Biochemist: How does the starting design, an 84-residue minibinder, sit on its target, bacterial 16S rRNA (cytidine(1402)-2'-O)-methyltransferase?

Target sequence: MLYIVATPIGNLDDLSLRQAKTLATSDIILAEDTRSAQTLLEAIRNRFSITVTCSAVWSYYKEKEFQKLPEIVDLLKQDKNISLISDAGTPLVSDPGYLLVKSCIQRNIPITVIPGPSAITTALVYSGFNPQEHMFFGFFPKKEGQLLQLIDRLKQIKTIFPDMVFVFYESPLRIVKTLQLINQLECGFEIVICREMTKKFEEIVRGPIDELIKRDYKGEITVVIK

Starting design: MTPFEELPPEDQHTVRRRQARHEEALRKMAEKLEDGRRRGLPPEEMAELEQESEEFNRNYAREIAEDGEFYLDALERARARRAQ

In silico complex, binder last:
Amino acid sequence: MLYIVATPIGNLDDLSLRQAKTLATSDIILAEDTRSAQTLLEAIRNRFSITVTCSAVWSYYKEKEFQKLPEIVDLLKQDKNISLISDAGTPLVSDPGYLLVKSCIQRNIPITVIPGPSAITTALVYSGFNPQEHMFFGFFPKKEGQLLQLIDRLKQIKTIFPDMVFVFYESPLRIVKTLQLINQLECGFEIVICREMTKKFEEIVRGPIDELIKRDYKGEITVVIK
Amino acid sequence: MTPFEELPPEDQHTVRRRQARHEEALRKMAEKLEDGRRRGLPPEEMAELEQESEEFNRNYAREIAEDGEFYLDALERARARRAQ
Repeated sequence: MLYIVATPIGNLDDLSLRQAKTLATSDIILAEDTRSAQTLLEAIRNRFSITVTCSAVWSYYKEKEFQKLPEIVDLLKQDKNISLISDAGTPLVSDPGYLLVKSCIQRNIPITVIPGPSAITTALVYSGFNPQEHMFFGFFPKKEGQLLQLIDRLKQIKTIFPDMVFVFYESPLRIVKTLQLINQLECGFEIVICREMTKKFEEIVRGPIDELIKRDYKGEITVVIK
Repeated sequence: MTPFEELPPEDQHTVRRRQARHEEALRKMAEKLEDGRRRGLPPEEMAELEQESEEFNRNYAREIAEDGEFYLDALERARARRAQ
């Protein structure tokens, strides 16, 4: 069976027993960074007192996906338990594993998702907005022209879905410029900035855009807009 | 026998060519990004390069999915022929 295993987004105390058990007993763990995977297995051993019987940790990244696809599919058809993890942070489809998941679905190979922390859902809760209707767009566009086009599309969506909430990632290096451009458009959006969620210096910032622009931002940023 | 070795020679050639293309495409995009950072490109130019990378990633995901389907289908056909 293929297990898609979520991992903590910044705090190892968020590692669930089900994540720990699944990884510890996998025949193979597919990881982009095998050192990060070994660190995670060591934390599992120490925090849960679980015997780690995992036979192998394989380096698995975009350049290897195509080459390894038939071998992994064959192992899954031989009833091997294979876990796929990504590095902490980005839940986007751009991570290795899209090809494998799609291939398994098309060939009716069993897949199980072991759920875990999500920056998107965590930020939605922190925002205080009604999260029932929300869209996630990944990172804000980096070019101003495309950001302007995006903001115009968000305004159009709000005319049809007035309660829609929008979620984005942003770089600490770009967040002030992005806020300045949004502010110039006078869109009436409410903005909540979540930085370093689950970590020691976690900070949730609210207020007028004029005040948000004046702050210094570091670390990982998730932005929620209403 | 590896799954690749089960393929007919012409399918082995196609798979190798597609693998090399994917590896080269990924390497070229990674080299562009690294070169831009190393040279200290102006923020506007670096933003253009990063946007190019995002477009590349979307197109790459589609292309590798199509090629992965070819690879697995070719393997299934080769195995079905042996089972006759």

Structural biologist: All structures and binding outcomes here are computational estimates, and none is measured. The binder's first helix lies against target Lys62, Glu63, Phe66 and Gln67. Its second helix runs from the target loop bearing Lys142 and Lys143, past Phe66, to Pro70 and Arg107, mixing nonpolar packing with salt bridges.

Biochemist: What comes of changing binder arginine 18 to methionine and glutamate 69 to phenylalanine?

Structural biologist: The design ranks higher and becomes the template, the base for further edits. In the first helix, Met18 keeps arginine's contact with target Phe66, without the charge. In the second, Phe69 trades a hydrogen bond to target Gln106 for packing against Lys102, Ser103 and Gln106. Binder Gln19 and Ala65 lose touch with target Gln67 and Lys102, respectively. Added nonpolar contact may explain the gain, but neither edit can be credited alone.

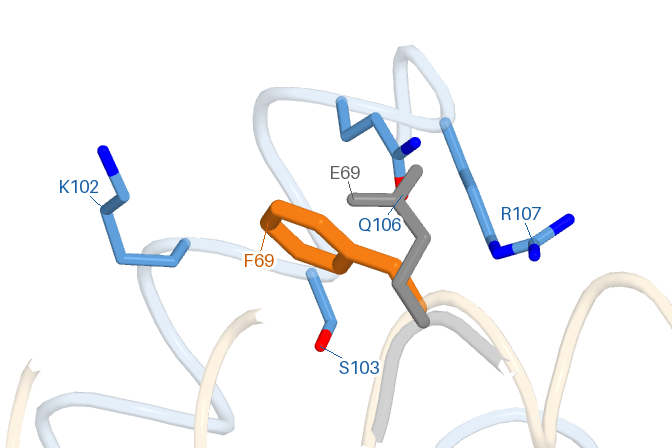
Glutamate 69 to phenylalanine, with the old side chain gray, the new one orange, and target Lys102, Ser103, Gln106 and Arg107 blue. The close-ups each come from a single predicted structure, whose polar contacts are dashed; a bond that most other predictions lack is treated as absent in the text.

Biochemist: And proline 3 to valine with aspartate 67 to phenylalanine?

Structural biologist: That pair is predicted to be severely damaging. In the template, binder Pro3 sits in a loop against target Pro70, and second-helix Asp67 meets target Phe66. The variant cannot be placed reliably, so contacts can't tell us which edit is responsible.

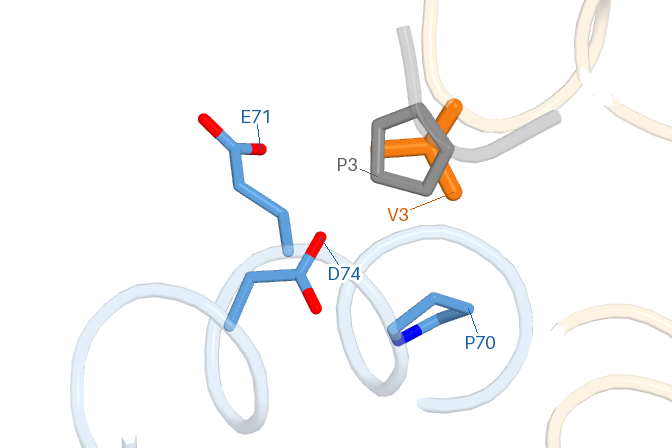
Proline 3 to valine, near target Pro70, Glu71 and Asp74.

Biochemist: What about glutamate 23 to leucine?

Structural biologist: The modelled interaction gets stronger, and this becomes the template. Glu23, in the binder's first helix, has no stable partner, whereas leucine rests against target Glu63. It plausibly adds packing while removing a negative charge near another.

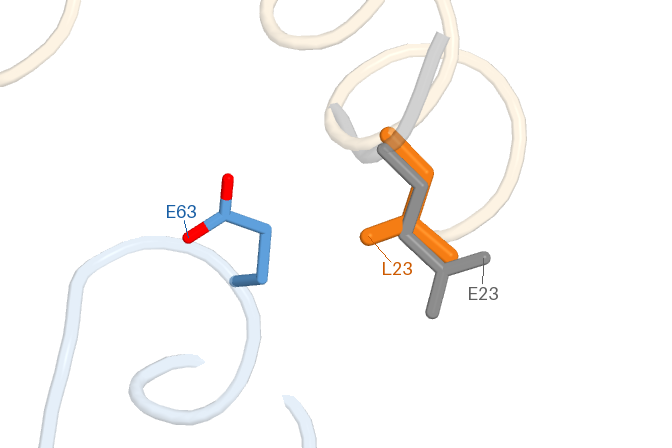
Glutamate 23 to leucine, beside target Glu63.

Biochemist: How does leucine 72 to tyrosine fare?

Structural biologist: It ranks far lower. Leu72, on the binder's second helix, nestles among target Leu69, Pro70, Val73 and Arg107. With tyrosine, the model finds no trustworthy arrangement. I infer that this niche is particular about shape and suits a long, polar-tipped ring poorly.

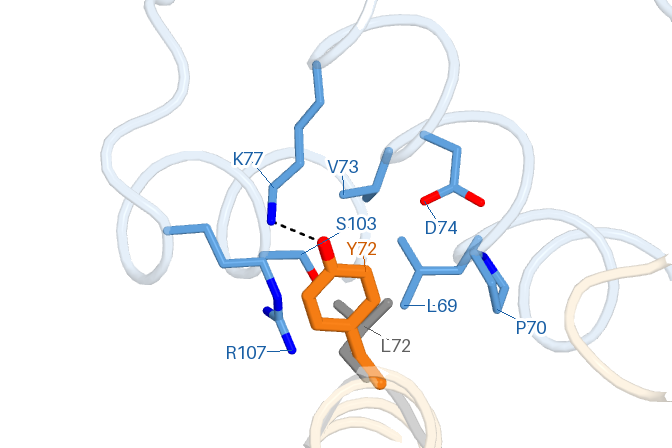
Leucine 72 to tyrosine, among target Leu69, Pro70, Val73 and Arg107.

Biochemist: And histidine 22 to tyrosine?

Structural biologist: By the model, that design is less likely to bind. Either ring reaches target Phe66 from the first helix, but with tyrosine, binder Val15 loses the contact it has with Phe66 in the template. The bigger ring may disturb the packing there.

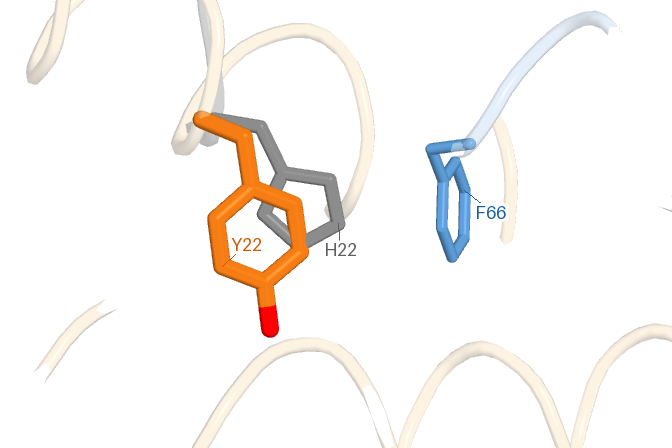
Histidine 22 to tyrosine, beside target Phe66.

Biochemist: What happens with asparagine 57 to aspartate plus alanine 65 to valine?

Structural biologist: Together they are predicted to be advantageous, and both second-helix edits join the template. Asp57 turns a hydrogen bond with target Lys62 into a salt bridge and also touches Ser94. Where the outgoing template's Ala65 meets only target Lys102, valine reaches Tyr98 and Leu99 too. Charge pairing, fuller packing or both could be at work.

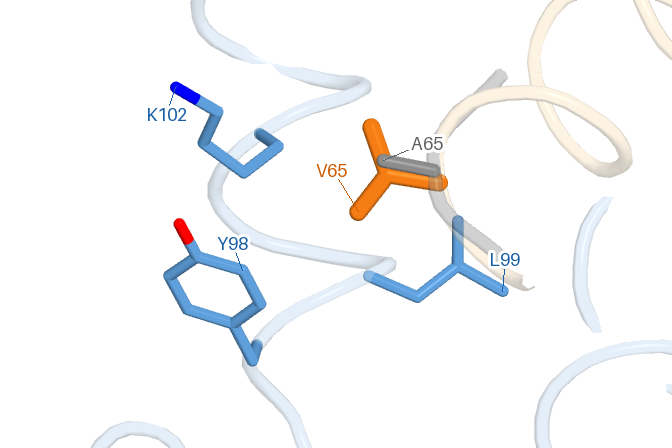
Alanine 65 to valine, with target Tyr98, Leu99 and Lys102.

Biochemist: How about alanine 47 to phenylalanine with glutamate 76 to lysine?

Structural biologist: The modelled interaction gets much weaker, so the template stands. Early in the second helix, Phe47 extends alanine's contact with target Lys142 to Pro141 and Lys143, and binder Glu50 gains a salt bridge to Lys142. Farther along, binder Lys76 forfeits glutamate's bridges to target Lys77 and Arg107. I suspect that charge reversal, though it isn't tested alone.

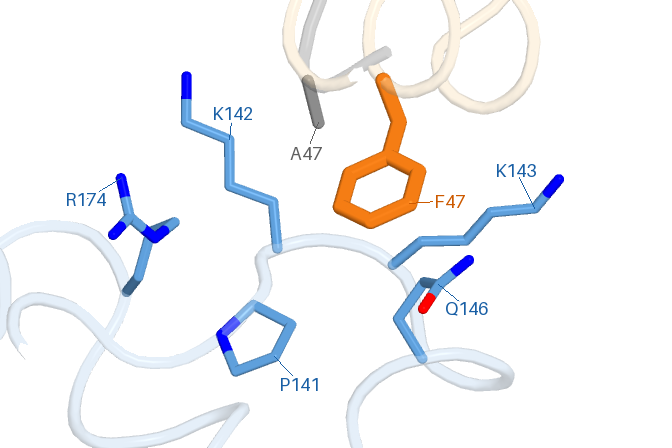
Alanine 47 to phenylalanine, near target Pro141, Lys142 and Lys143.

Biochemist: What does leucine 72 to serine do?

Structural biologist: It makes binding far less likely, by the model. No dependable placement emerges. Small, polar serine presumably cannot replace leucine's packing against target Leu69, Pro70 and Val73.

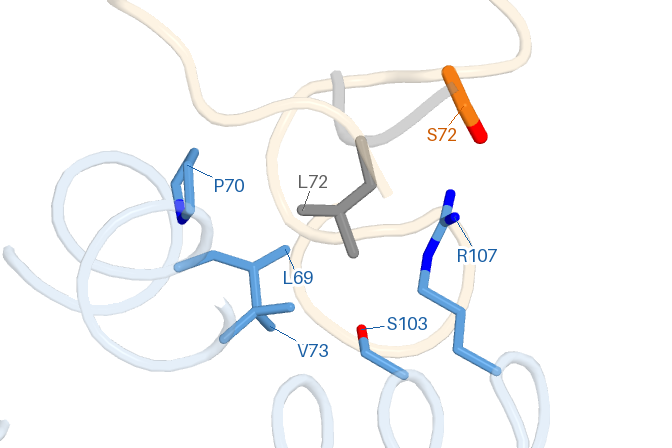
Leucine 72 to serine, overlaid on the earlier design's pose, with target Leu69, Pro70, Val73 and Arg107.

Biochemist: And glutamate 48 to aspartate?

Structural biologist: The ranking hardly moves, and the template keeps glutamate. Both acids lie against target Lys143 from the second helix. Aspartate adds a salt bridge to it, without evident benefit.

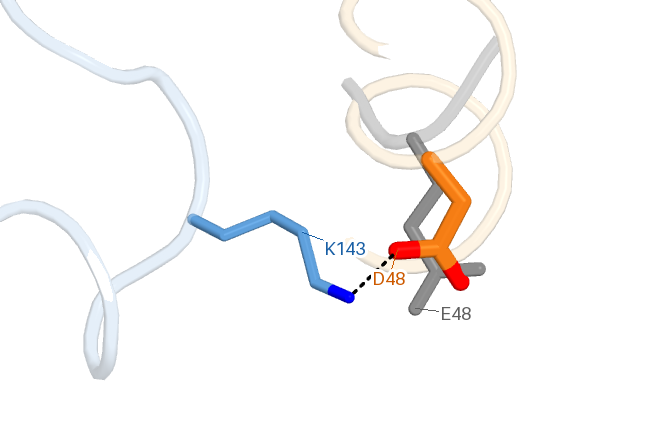
Glutamate 48 to aspartate, beside target Lys143.

Biochemist: What about valine 15 to isoleucine?

Structural biologist: It is predicted to be tolerated, but isn't carried forward. Either side chain touches target Phe66 from the first helix, and the extra carbon finds no new partner.

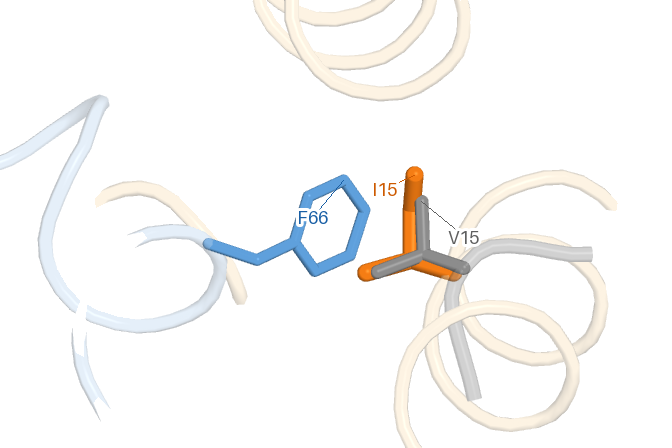
Valine 15 to isoleucine, beside target Phe66.

Biochemist: And glutamine 19 to isoleucine?

Structural biologist: This design ranks about level with the template, which stays. First-helix Ile19 keeps target Phe66 and adds Gln67. Binder Ile64 picks up target Glu65, while binder Val15 loses Phe66, so gains and losses may cancel.

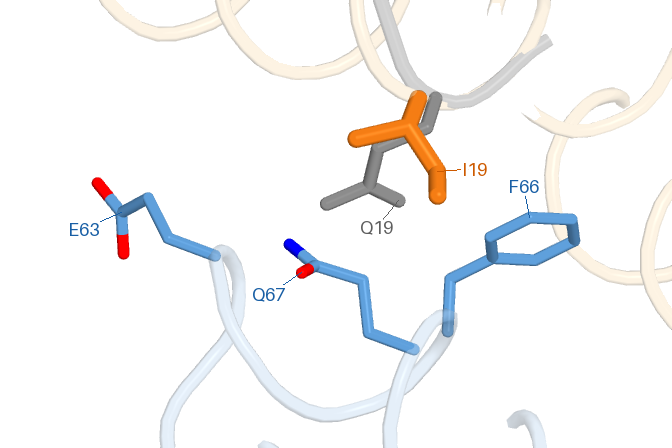
Glutamine 19 to isoleucine, with target Glu63, Phe66 and Gln67.

Biochemist: How do glutamate 50 to lysine and leucine 72 to valine fare together?

Structural biologist: They rank far lower. On the second helix, Lys50 gives up glutamate's contact with target Lys142, perhaps through repulsion, and Val72 retains target Leu69 and Arg107 but misses Pro70 and Val73. Binder Gln51 also leaves target Lys143. A new salt bridge from binder Glu44 to target Lys177 doesn't compensate. Either edit could be costly.

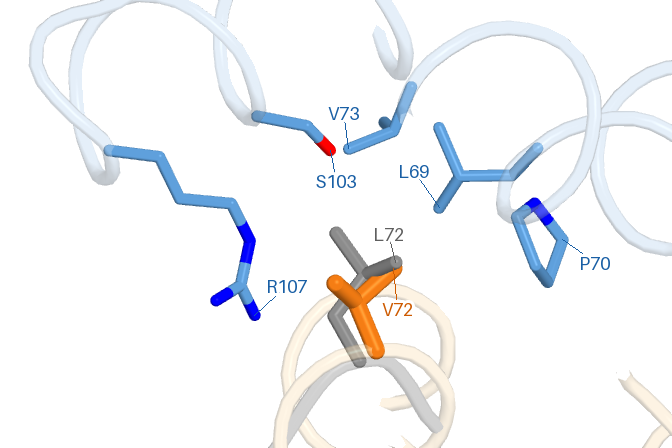
Leucine 72 to valine, among target Leu69, Pro70, Val73 and Arg107.

Biochemist: And leucine 72 to alanine, alone?

Structural biologist: The modelled interaction becomes much weaker. Of leucine's target partners, alanine only grazes Arg107, although binder Ile64 gains contact with target Glu65. With larger and smaller replacements both faring badly, leucine's fit seems to be what matters.

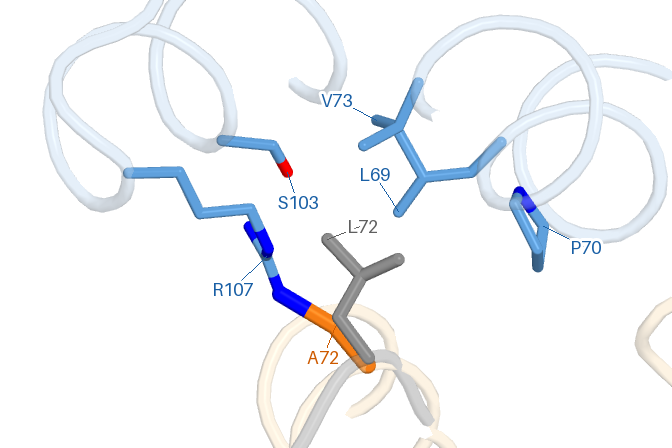
Leucine 72 to alanine, with target Leu69, Pro70, Val73 and Arg107.

Biochemist: What about aspartate 67 to leucine with phenylalanine 69 to tryptophan?

Structural biologist: The combination is predicted to be damaging. Leu67 still meets target Phe66, and Trp69 keeps phenylalanine's partners while adding a hydrogen bond to target Ser103. Binder His22 and Tyr60 gain contacts with target Lys62, and binder Glu48 bridges to target Lys143. However, binder His22 and Ile64 both come away from Phe66, which may outweigh those additions.

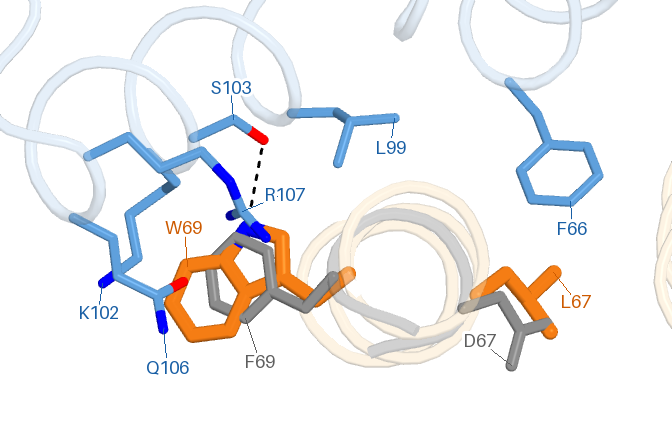
Phenylalanine 69 to tryptophan and aspartate 67 to leucine, with target Phe66, Lys102, Ser103 and Gln106.

Biochemist: And leucine 26 to phenylalanine with aspartate 73 to asparagine?

Structural biologist: That design ranks lower. In the first helix, Phe26 meets target Lys62 and Glu63 just as leucine does. In the second, neutral Asn73 offers target Arg107 a hydrogen bond in place of a salt bridge. Losing the charge pair is a plausible cause, though the ring could contribute.

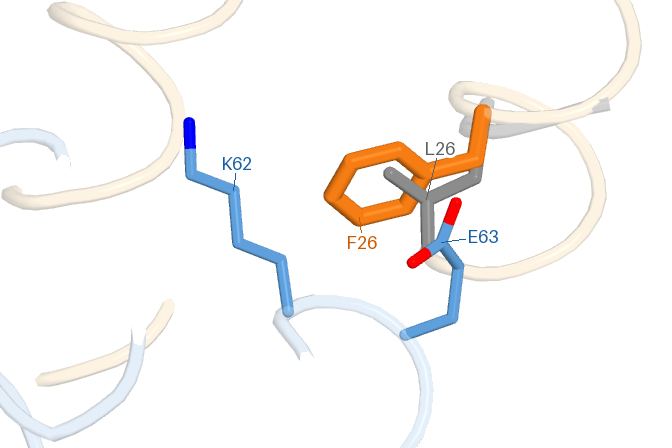
Leucine 26 to phenylalanine, beside target Lys62 and Glu63.

Biochemist: What comes of leucine 26 to methionine with glutamine 51 to tyrosine?

Structural biologist: Binding is less likely, by the model. Met26 keeps leucine's partners. Second-helix Gln51 hydrogen-bonds to the backbone of target Lys142 and leans on Lys143, whereas tyrosine moves both kinds of contact to Gln146. Binder Glu48 gains a bridge to target Lys143 and binder Tyr60 touches target Lys62, but binder His22 loses target Phe66. That loss or the missing backbone bond might explain the drop.

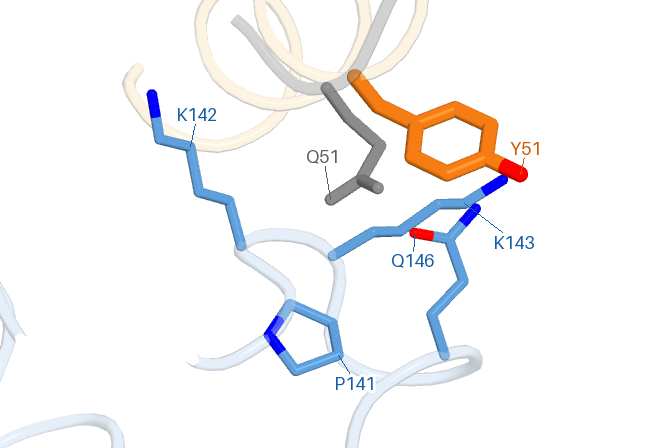
Glutamine 51 to tyrosine, with target Pro141, Lys142, Lys143 and Gln146.

Biochemist: How about glutamine 19 to leucine?

Structural biologist: The modelled interaction is essentially unchanged, so glutamine stays. Like isoleucine, leucine touches target Gln67 as well as Phe66, and here binder Ala61 also reaches target Val93. Extra contacts need not raise the ranking.

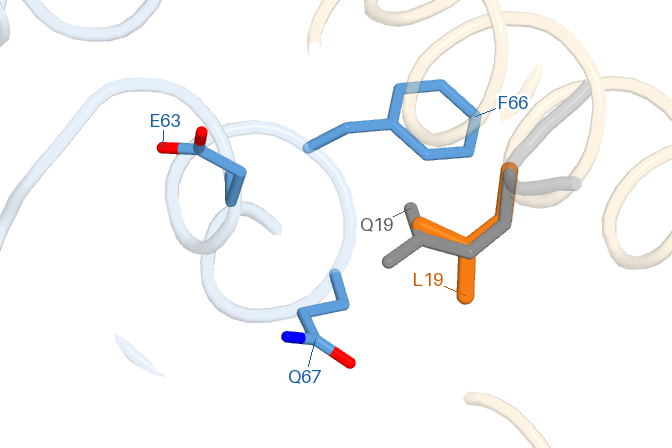
Glutamine 19 to leucine, with target Glu63, Phe66 and Gln67.

Biochemist: Which design comes out best overall?

Structural biologist: The template carrying Met18, Leu23, Asp57, Val65 and Phe69. It ranks far higher than the start, and its interface is predicted with confidence.

Its sequence: MTPFEELPPEDQHTVRRMQARHLEALRKMAEKLEDGRRRGLPPEEMAELEQESEEFDRNYAREIVEDGFFYLDALERARARRAQ

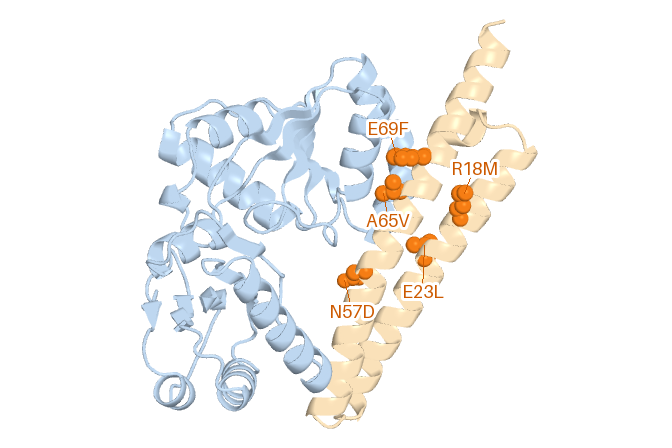
The final complex, with the target pale blue, the binder pale orange and side chains that differ from the start as orange spheres.

Biochemist: So what does this target want from a binder?

Structural biologist: Most clearly, the predictions favor leucine at binder position 72, against target Leu69, Pro70, Val73 and Arg107. They also favor keeping target Phe66 surrounded by binder Val15, Met18, His22, Ile64, Asp67 and Tyr71. Leucine beats glutamate at binder position 23, beside target Glu63. Nonpolar Val65 and Phe69 on the binder cover the target stretch from Tyr98 to Gln106, though they, like Met18 and Asp57, are supported only as parts of paired edits.

Around that packing, the favored design matches charges: binder Glu54 with target Lys142, Asp57 with Lys62, Asp73 and Glu76 with Arg107, and Arg79 with Asp74. Binder positions 15, 19 and 48 tolerate the edits tried. The predictions argue against replacing Leu72 or putting tyrosine at position 22. More tentatively, since these come in pairs, they disfavor removing the acids at binder positions 50, 73 and 76, or putting a large nonpolar side chain at 67.